Tuning a nanobody against a Rho-binding antiterminator

The starting design is a 118-residue nanobody modelled against the Rho-binding antiterminator from Fulvivirga, possibly just one domain of it.

Target: MDQDFYSLLKEAVDRQRYIKLQYFTDIREFITTMSVAKALSSERNKGEYLTLASGEEIRLDGIVRIDDTVAPQYKDIMDFTCDC

Starting nanobody: EVQLVESGGGLVQPGGSLRLSCTASGMSSPILLMGWYRQAPGNQRELAATINFLGGTKYADSVKGRFTISRDKNTVYLQMNSLKPEDTAVYYCHLIALAPGYRKLNYWGQGTQVTVSS

This is the structural model for those sequences.
């Protein structure tokens, strides 16, 4: 994961910040949710994930956007709606 | 096993229309992009049109206003109107899928010939 984007997630967790999160689930569903960023975890067989206060465990590699910041791996994919 | 099945190519007169379709089968991952690249003899493969998972579109300047891309689940369509001889090319379906570990996977169709000739 990009270091700047990871630092943003870590700061949100460290401050227990209420965030708007957009992500893909493991069943290919794209979800927008709002919750408190509770914890970052890393497990050998599960990978890296974010835990929300609402109880969801979200893989970091599936996170598309936190608040107004798009994850770097999705930026080139999401620039299509503007002829800027 | 991911497979892309293209259809809709052929021979058409200038000013005519064709509709290309491409269906992705065997997908277990989110599709981030679907679209069409084209390659004329002696040229590099170039983007014609693409659509992302949010419905956003991008077109080559040479096809804007004449081509329309759309997507329904795992199928992408390219409506090609006001066709010109310079649109003659092999059109390749292209798909980008999400993969674990911050990765993207690219898939390509076999190509379908579009020929615009009087």
């Amino acid at each position: 994961m990009d270091q700047d984007f990871y630092s943003l997630l870590k700061e949100a967790v460290d401050r227990q910040r209420y965030i708007k999160l957009q992500y893909f689930t493991d069943i290919r569903e794209f979800i927008t949710t709002m919750s408190v960023a509770k914890a970052l975890s890393s497990e050998r067989n599960k990978g890296e994930y974010l835990t929300l206060a609402s109880g969801e465990e979200i893989r970091l590699d599936g996170i598309v956007r936190i608040d107004d910041t798009v994850a770097p791996q999705y930026k080139d994919i999401m620039d299509f709606t503007c002829d800027c | 096993e991911v497979q892309l099945v293209e259809s809709g190519g052929g021979l058409v007169q200038p000013g005519g229309s064709l509709r290309l379709s491409c269906t992705a089968s065997g997908m277990s991952s989110p599709i981030l992009l679907m679209g069409w690249y084209r390659q004329a003899p002696g040229n590099q493969r170039e983007l014609a049109a693409t659509i992302n998972f949010l419905g956003g579109t991008k077109y080559a300047d040479s096809v804007k206003g004449r081509f329309t891309i759309s997507r329904d689940k795992n199928t992408v369509y390219l409506q090609m109107n006001s066709l010109k001889p310079e649109d003659t090319a092999v059109y390749y379906c292209h798909l980008i899928a999400l993969a674990p570990g911050y990765r993207k996977l690219n898939y390509w169709g076999q190509g379908t010939q579009v020929t615009v000739s009087s």

All structures and changes in binding here are computed, not measured. Numbering runs sequentially along each chain, not by an antibody scheme.

The nanobody's Leu32 (CDR1), Phe53 (CDR2) and Leu98 (CDR3) cover a hydrophobic patch formed by the target's Phe24, Phe30, Tyr74, Ile77 and Met78. Each step mutates the parent, the best nanobody so far.

Q: Does leucine 54 to tryptophan improve predicted binding over the parent?

A: No, it declines. In CDR2, the leucine rests on the target's Phe30, while tryptophan lies against Ile77 and Met78 instead. The bulkier ring may fit this edge of the patch less well.

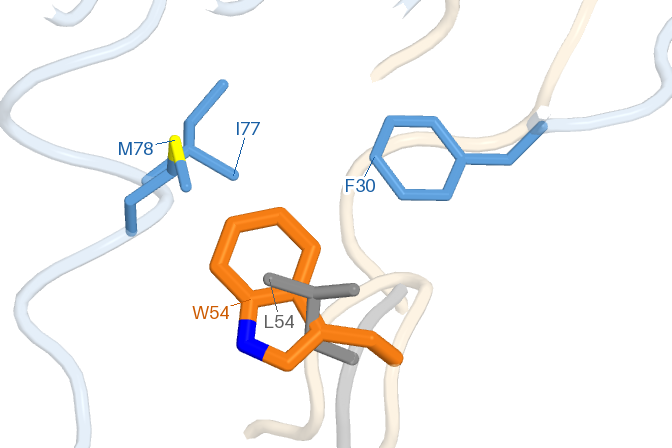
Leucine 54 to tryptophan near the target's Phe30, Ile77 and Met78, with the old side chain gray, the new one orange and target residues blue. Only one of the repeated predictions is pictured each time, with dashes for its possible hydrogen bonds; the text counts only contacts that most of the models share.

Q: Before lysine 58 to glutamine goes on an order sheet, is it expected to hurt binding?

A: No, it's essentially neutral. Either CDR2 side chain leans on the target's Phe80, so the charge seems unimportant here. The parent stays.

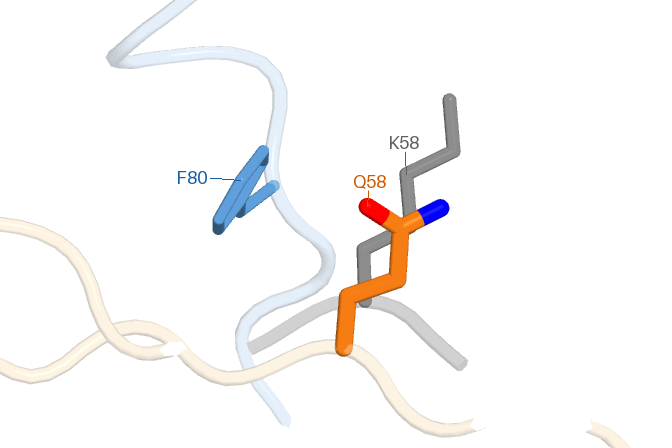
Lysine 58 to glutamine beside the target's Phe80.

Q: Up, down or flat: where do leucine 33 to phenylalanine and tyrosine 102 to leucine send predicted binding?

A: Sharply down, with no reliable pose. In the parent, Leu33 touches the target's Ile77 and Phe80, while CDR3's Tyr102 hydrogen-bonds to its Glu48. Crowding or the lost bond could be responsible.

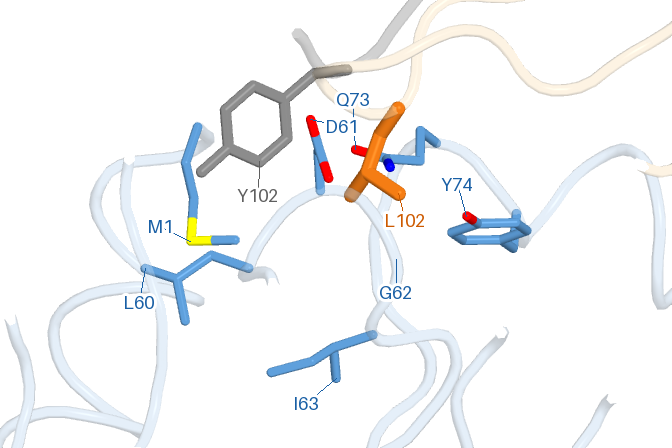
Tyrosine 102 to leucine, overlaid on the parent's pose near the target's Leu60 and Asp61.

Q: Is modelled binding better with serine 29 to alanine, threonine 50 to glycine, leucine 54 to phenylalanine and tyrosine 102 to glutamate?

A: No, it declines, and the pose is uncertain. Glycine cannot replace threonine's packing on the target's Phe80, and glutamate might be repelled by its Glu48 and Asp61.

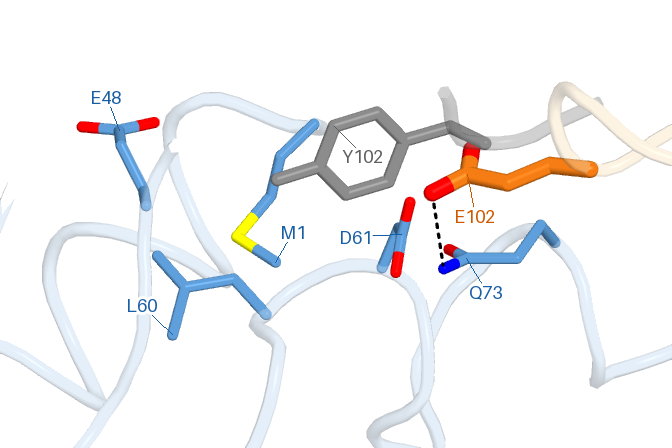
Tyrosine 102 to glutamate near the target's Glu48 and Asp61.

Q: Would serine 29 to aspartate, proline 30 to tyrosine, asparagine 52 to tyrosine and tyrosine 102 to histidine hurt predicted binding?

A: Yes, badly, and no dependable pose emerges. The parent's Pro30 meets the target's Phe24 and Arg28, and its Asn52 hydrogen-bonds to the target's Ile77 backbone. Tyrosines may crowd both spots, but no mutation is isolated.

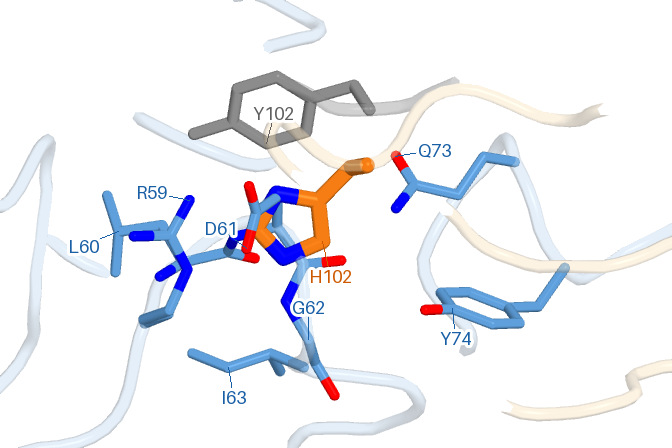
Tyrosine 102 to histidine, overlaid on the parent's pose near the target's Asp61 and Gln73.

Q: Which way does computed binding go with phenylalanine 53 to leucine, lysine 58 to asparagine, leucine 98 to lysine and glycine 101 to aspartate?

A: Far down, with the placement unresolved. Shrinking Phe53 and charging Leu98 could both weaken packing around the target's Phe24. The new aspartate also replaces a glycine whose backbone bonds to the target's acidic Asp61.

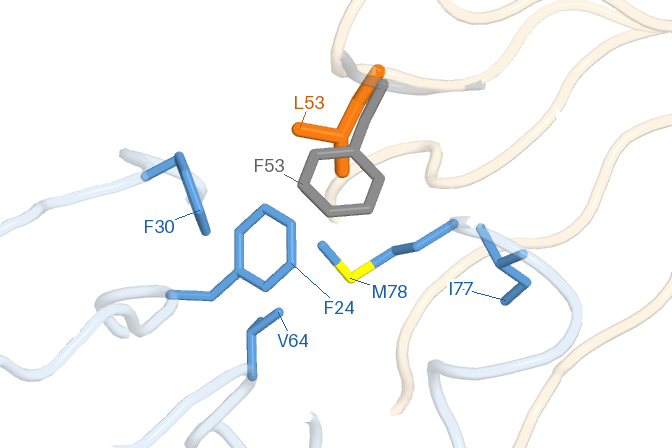
Phenylalanine 53 to leucine, overlaid on the parent's pose near the target's Phe24, Phe30 and Ile77.

Q: Does serine 29 to aspartate alone improve predicted binding?

A: Yes, and this becomes the parent. In CDR1, serine only grazes the target's Arg28, whereas aspartate forms a salt bridge, the likely source of the gain. The nanobody's Leu98 also picks up packing and a backbone hydrogen bond with Arg28, while its Met27 and Gly101 lose backbone bonds.

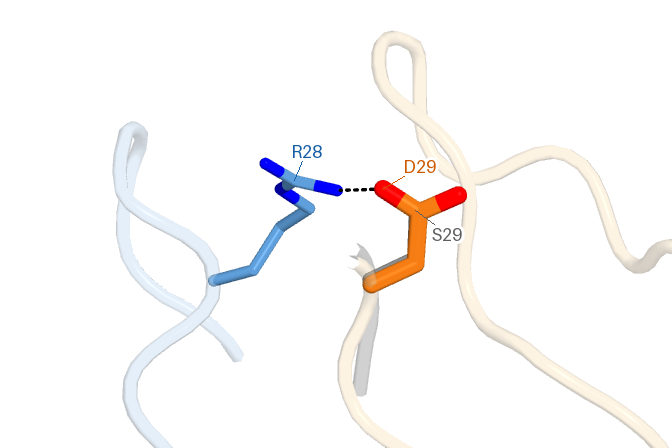
Serine 29 to aspartate beside the target's Arg28.

Q: Are phenylalanine 53 to serine and tyrosine 102 to phenylalanine expected to hurt binding?

A: Yes, severely. Serine keeps none of Phe53's hold on the target's Phe24, Phe30 and Ile77. The ring at 102 still packs, but loses the hydrogen bonds it makes in this parent to the target's Phe24 and Thr25 backbone. Either loss could matter.

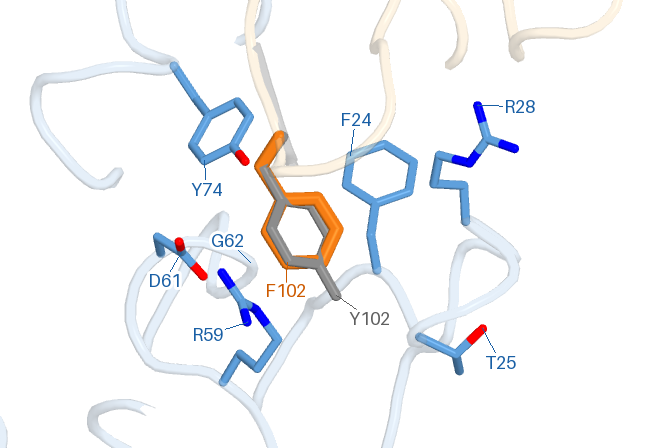
Tyrosine 102 to phenylalanine near the target's Phe24, Thr25, Arg59 and Asp61.

Q: Up, down or flat for predicted binding: phenylalanine 53 to tryptophan, threonine 57 to valine, alanine 99 to tryptophan and tyrosine 102 to serine?

A: Steeply down. Both tryptophans find packing, and Val57 keeps a backbone bond to the target's Thr81. But Ser102 makes no lasting contact, and Leu98 leaves the target's Phe24 and Arg28. The added bulk apparently cannot compensate.

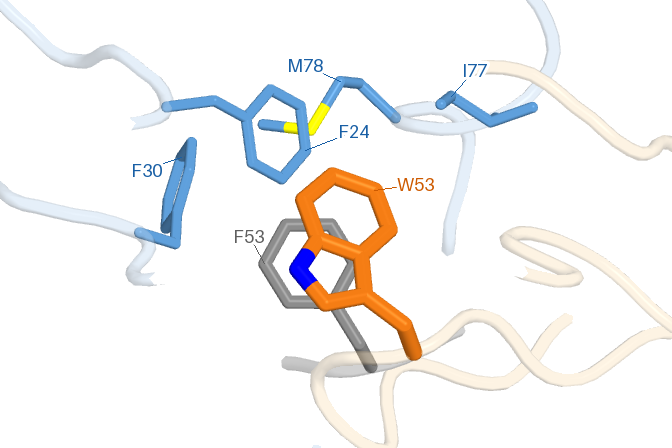
Phenylalanine 53 to tryptophan among the target's Phe24, Phe30, Ile77 and Met78.

Q: Do aspartate 29 to asparagine and tyrosine 102 to histidine improve modelled binding?

A: No, it falls a long way, and the pose shifts. Uncharged asparagine loses the salt bridge to the target's Arg28. Histidine touches the target's Asp61 and Gln73 but gives up tyrosine's hydrogen bonds and Phe24 packing.

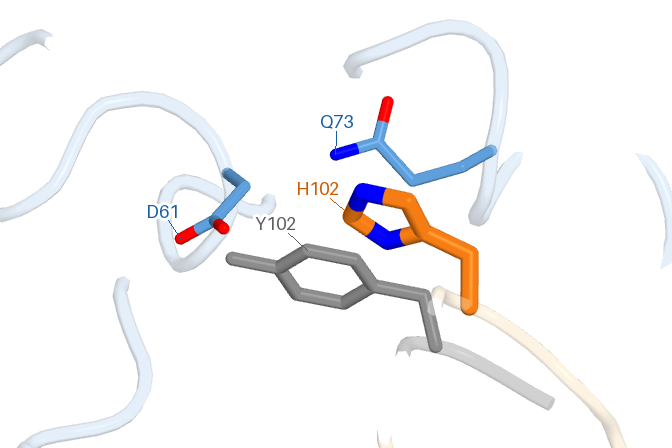
Tyrosine 102 to histidine near the target's Asp61 and Gln73.

Q: Before ordering proline 30 to leucine, asparagine 52 to arginine, phenylalanine 53 to serine and leucine 98 to proline, should we expect weaker binding?

A: Yes, much weaker in the prediction, with no trustworthy pose. Serine again removes the ring from the patch, and proline may distort the backbone that bonds to the target's Arg28.

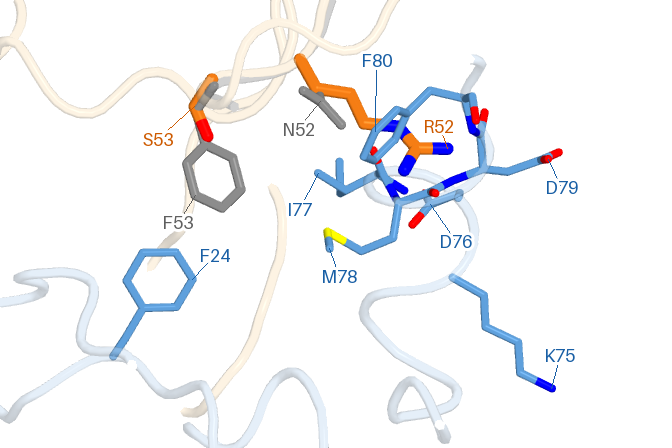
Asparagine 52 to arginine and phenylalanine 53 to serine, overlaid on the parent's pose near the target's Phe24 and Ile77.

Q: How does proline 100 to arginine move predicted binding?

A: Far down. This CDR3 proline rests on the target's Arg28. Arginine gains a salt bridge to the target's Asp26 but sits near its positive Arg59, and the nanobody's Asp29 and Leu98 lose their bonds to Arg28. Repulsion or a looser loop may outweigh the new bridge.

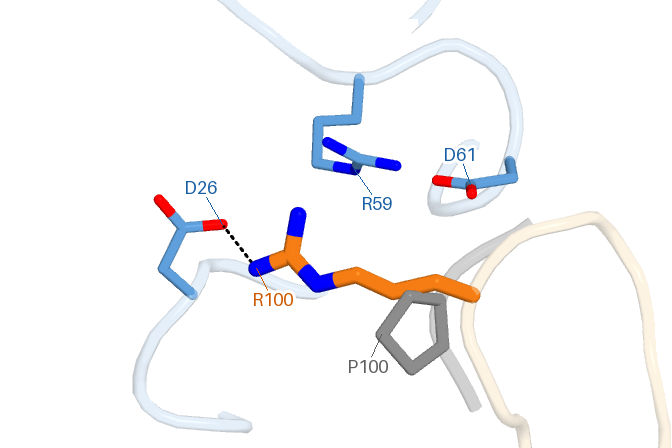
Proline 100 to arginine near the target's Asp26, Arg59 and Asp61.

Q: Is computed binding better with threonine 57 to arginine and glycine 101 to serine?

A: Yes, and both are carried forward. Position 57 keeps its backbone bond to the target's Thr81, and Ser101 merely brushes its Arg59 and Asp61. These contacts don't explain the gain.

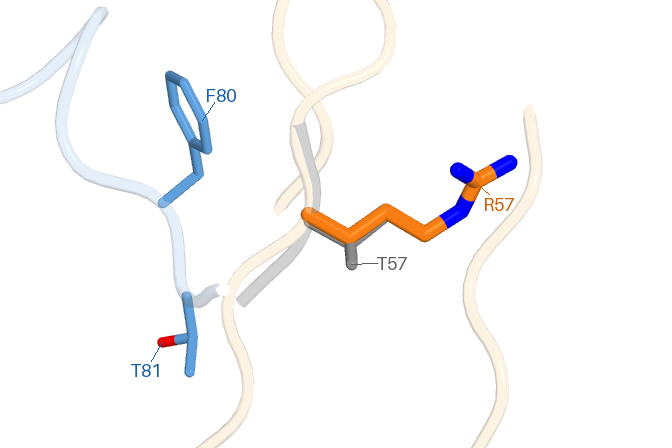
Threonine 57 to arginine beside the target's Phe80 and Thr81.

Q: Would proline 30 to tyrosine and phenylalanine 53 to asparagine hurt predicted binding?

A: Yes, heavily. Tyrosine adds contact with the target's Phe24, but small, polar asparagine hardly reaches the patch, and Leu98 loses its bond to the target's Arg28. Losing Phe53 is again a likely cause.

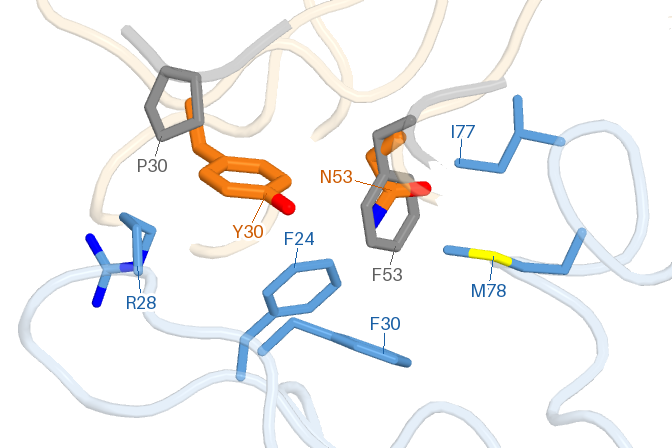
Phenylalanine 53 to asparagine and proline 30 to tyrosine near the target's Phe24, Arg28 and Phe30.

Q: Up, down or flat in the model: aspartate 29 to alanine, leucine 32 to tryptophan, asparagine 52 to arginine and leucine 98 to isoleucine?

A: Sharply down, without a settled pose. Alanine cannot pair with the target's Arg28, and tryptophan may overfill Leu32's place against the target's Phe24 and Ile77.

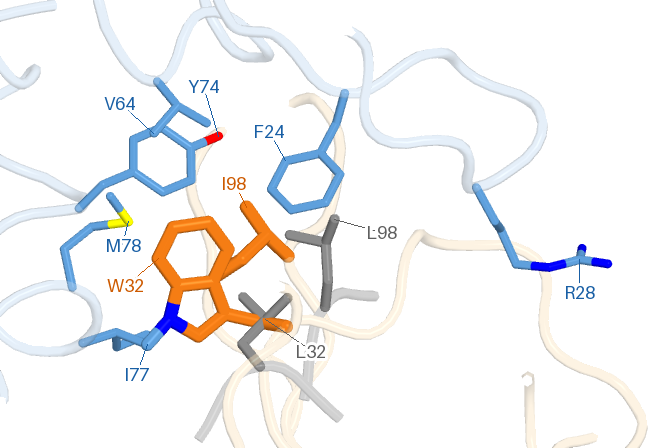
Leucine 32 to tryptophan and leucine 98 to isoleucine near the target's Phe24, Arg28 and Ile77.

Q: Do isoleucine 96 to threonine, alanine 99 to threonine, tyrosine 102 to phenylalanine and lysine 104 to leucine improve predicted binding?

A: Yes, and all four CDR3 mutations stay. Leu104 trades lysine's salt bridge to the target's Asp76 for broader packing on Gln73, Tyr74 and Ile77. Phe102 loses tyrosine's hydrogen bonds but adds contact with the target's Arg28 and a backbone bond to Gln73. Both threonines touch only lightly. Credit can't be divided, but tolerating Phe102 here suggests Ser53 caused their earlier joint decline.

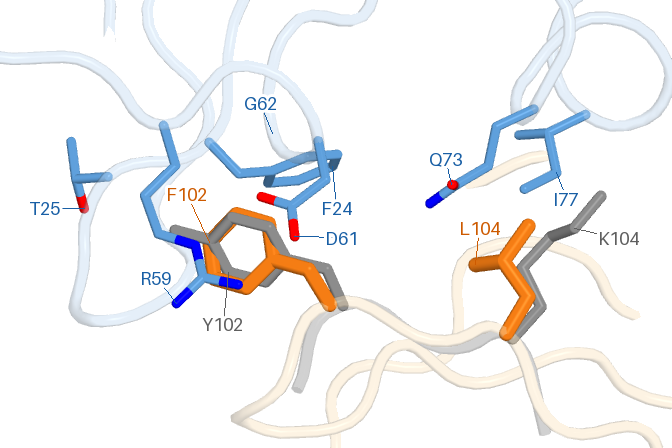
Tyrosine 102 to phenylalanine and lysine 104 to leucine near the target's Phe24, Asp61, Gln73 and Ile77.

That design is the overall best, with a confidently modelled interface and far better predicted binding than the start.

Final nanobody: EVQLVESGGGLVQPGGSLRLSCTASGMSDPILLMGWYRQAPGNQRELAATINFLGGRKYADSVKGRFTISRDKNTVYLQMNSLKPEDTAVYYCHLTALTPSFRLLNYWGQGTQVTVSS

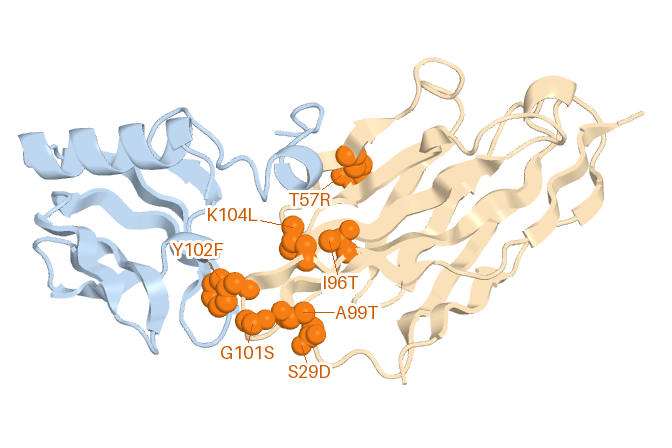
The final complex, with the target pale blue, the nanobody pale orange and side chains that differ from the start as orange spheres.

The predictions favor covering the target's Phe24, Phe30 and Ile77 with the nanobody's Phe53, flanked by leucines at 32, 54 and 98. They favor aspartate at 29 opposite the target's Arg28, and tyrosine or phenylalanine at 102 against its Phe24, Arg59 and Asp61. Asn52 and the backbone at 57 supply hydrogen bonds, and leucine suits 104, at least in combination.

The clearest things to avoid are tryptophan at 54 and arginine at 100, each predicted to weaken binding alone. Every variant that replaces Phe53, removes Asp29's charge or puts anything but those two rings at 102 also fares worse, though always alongside other mutations.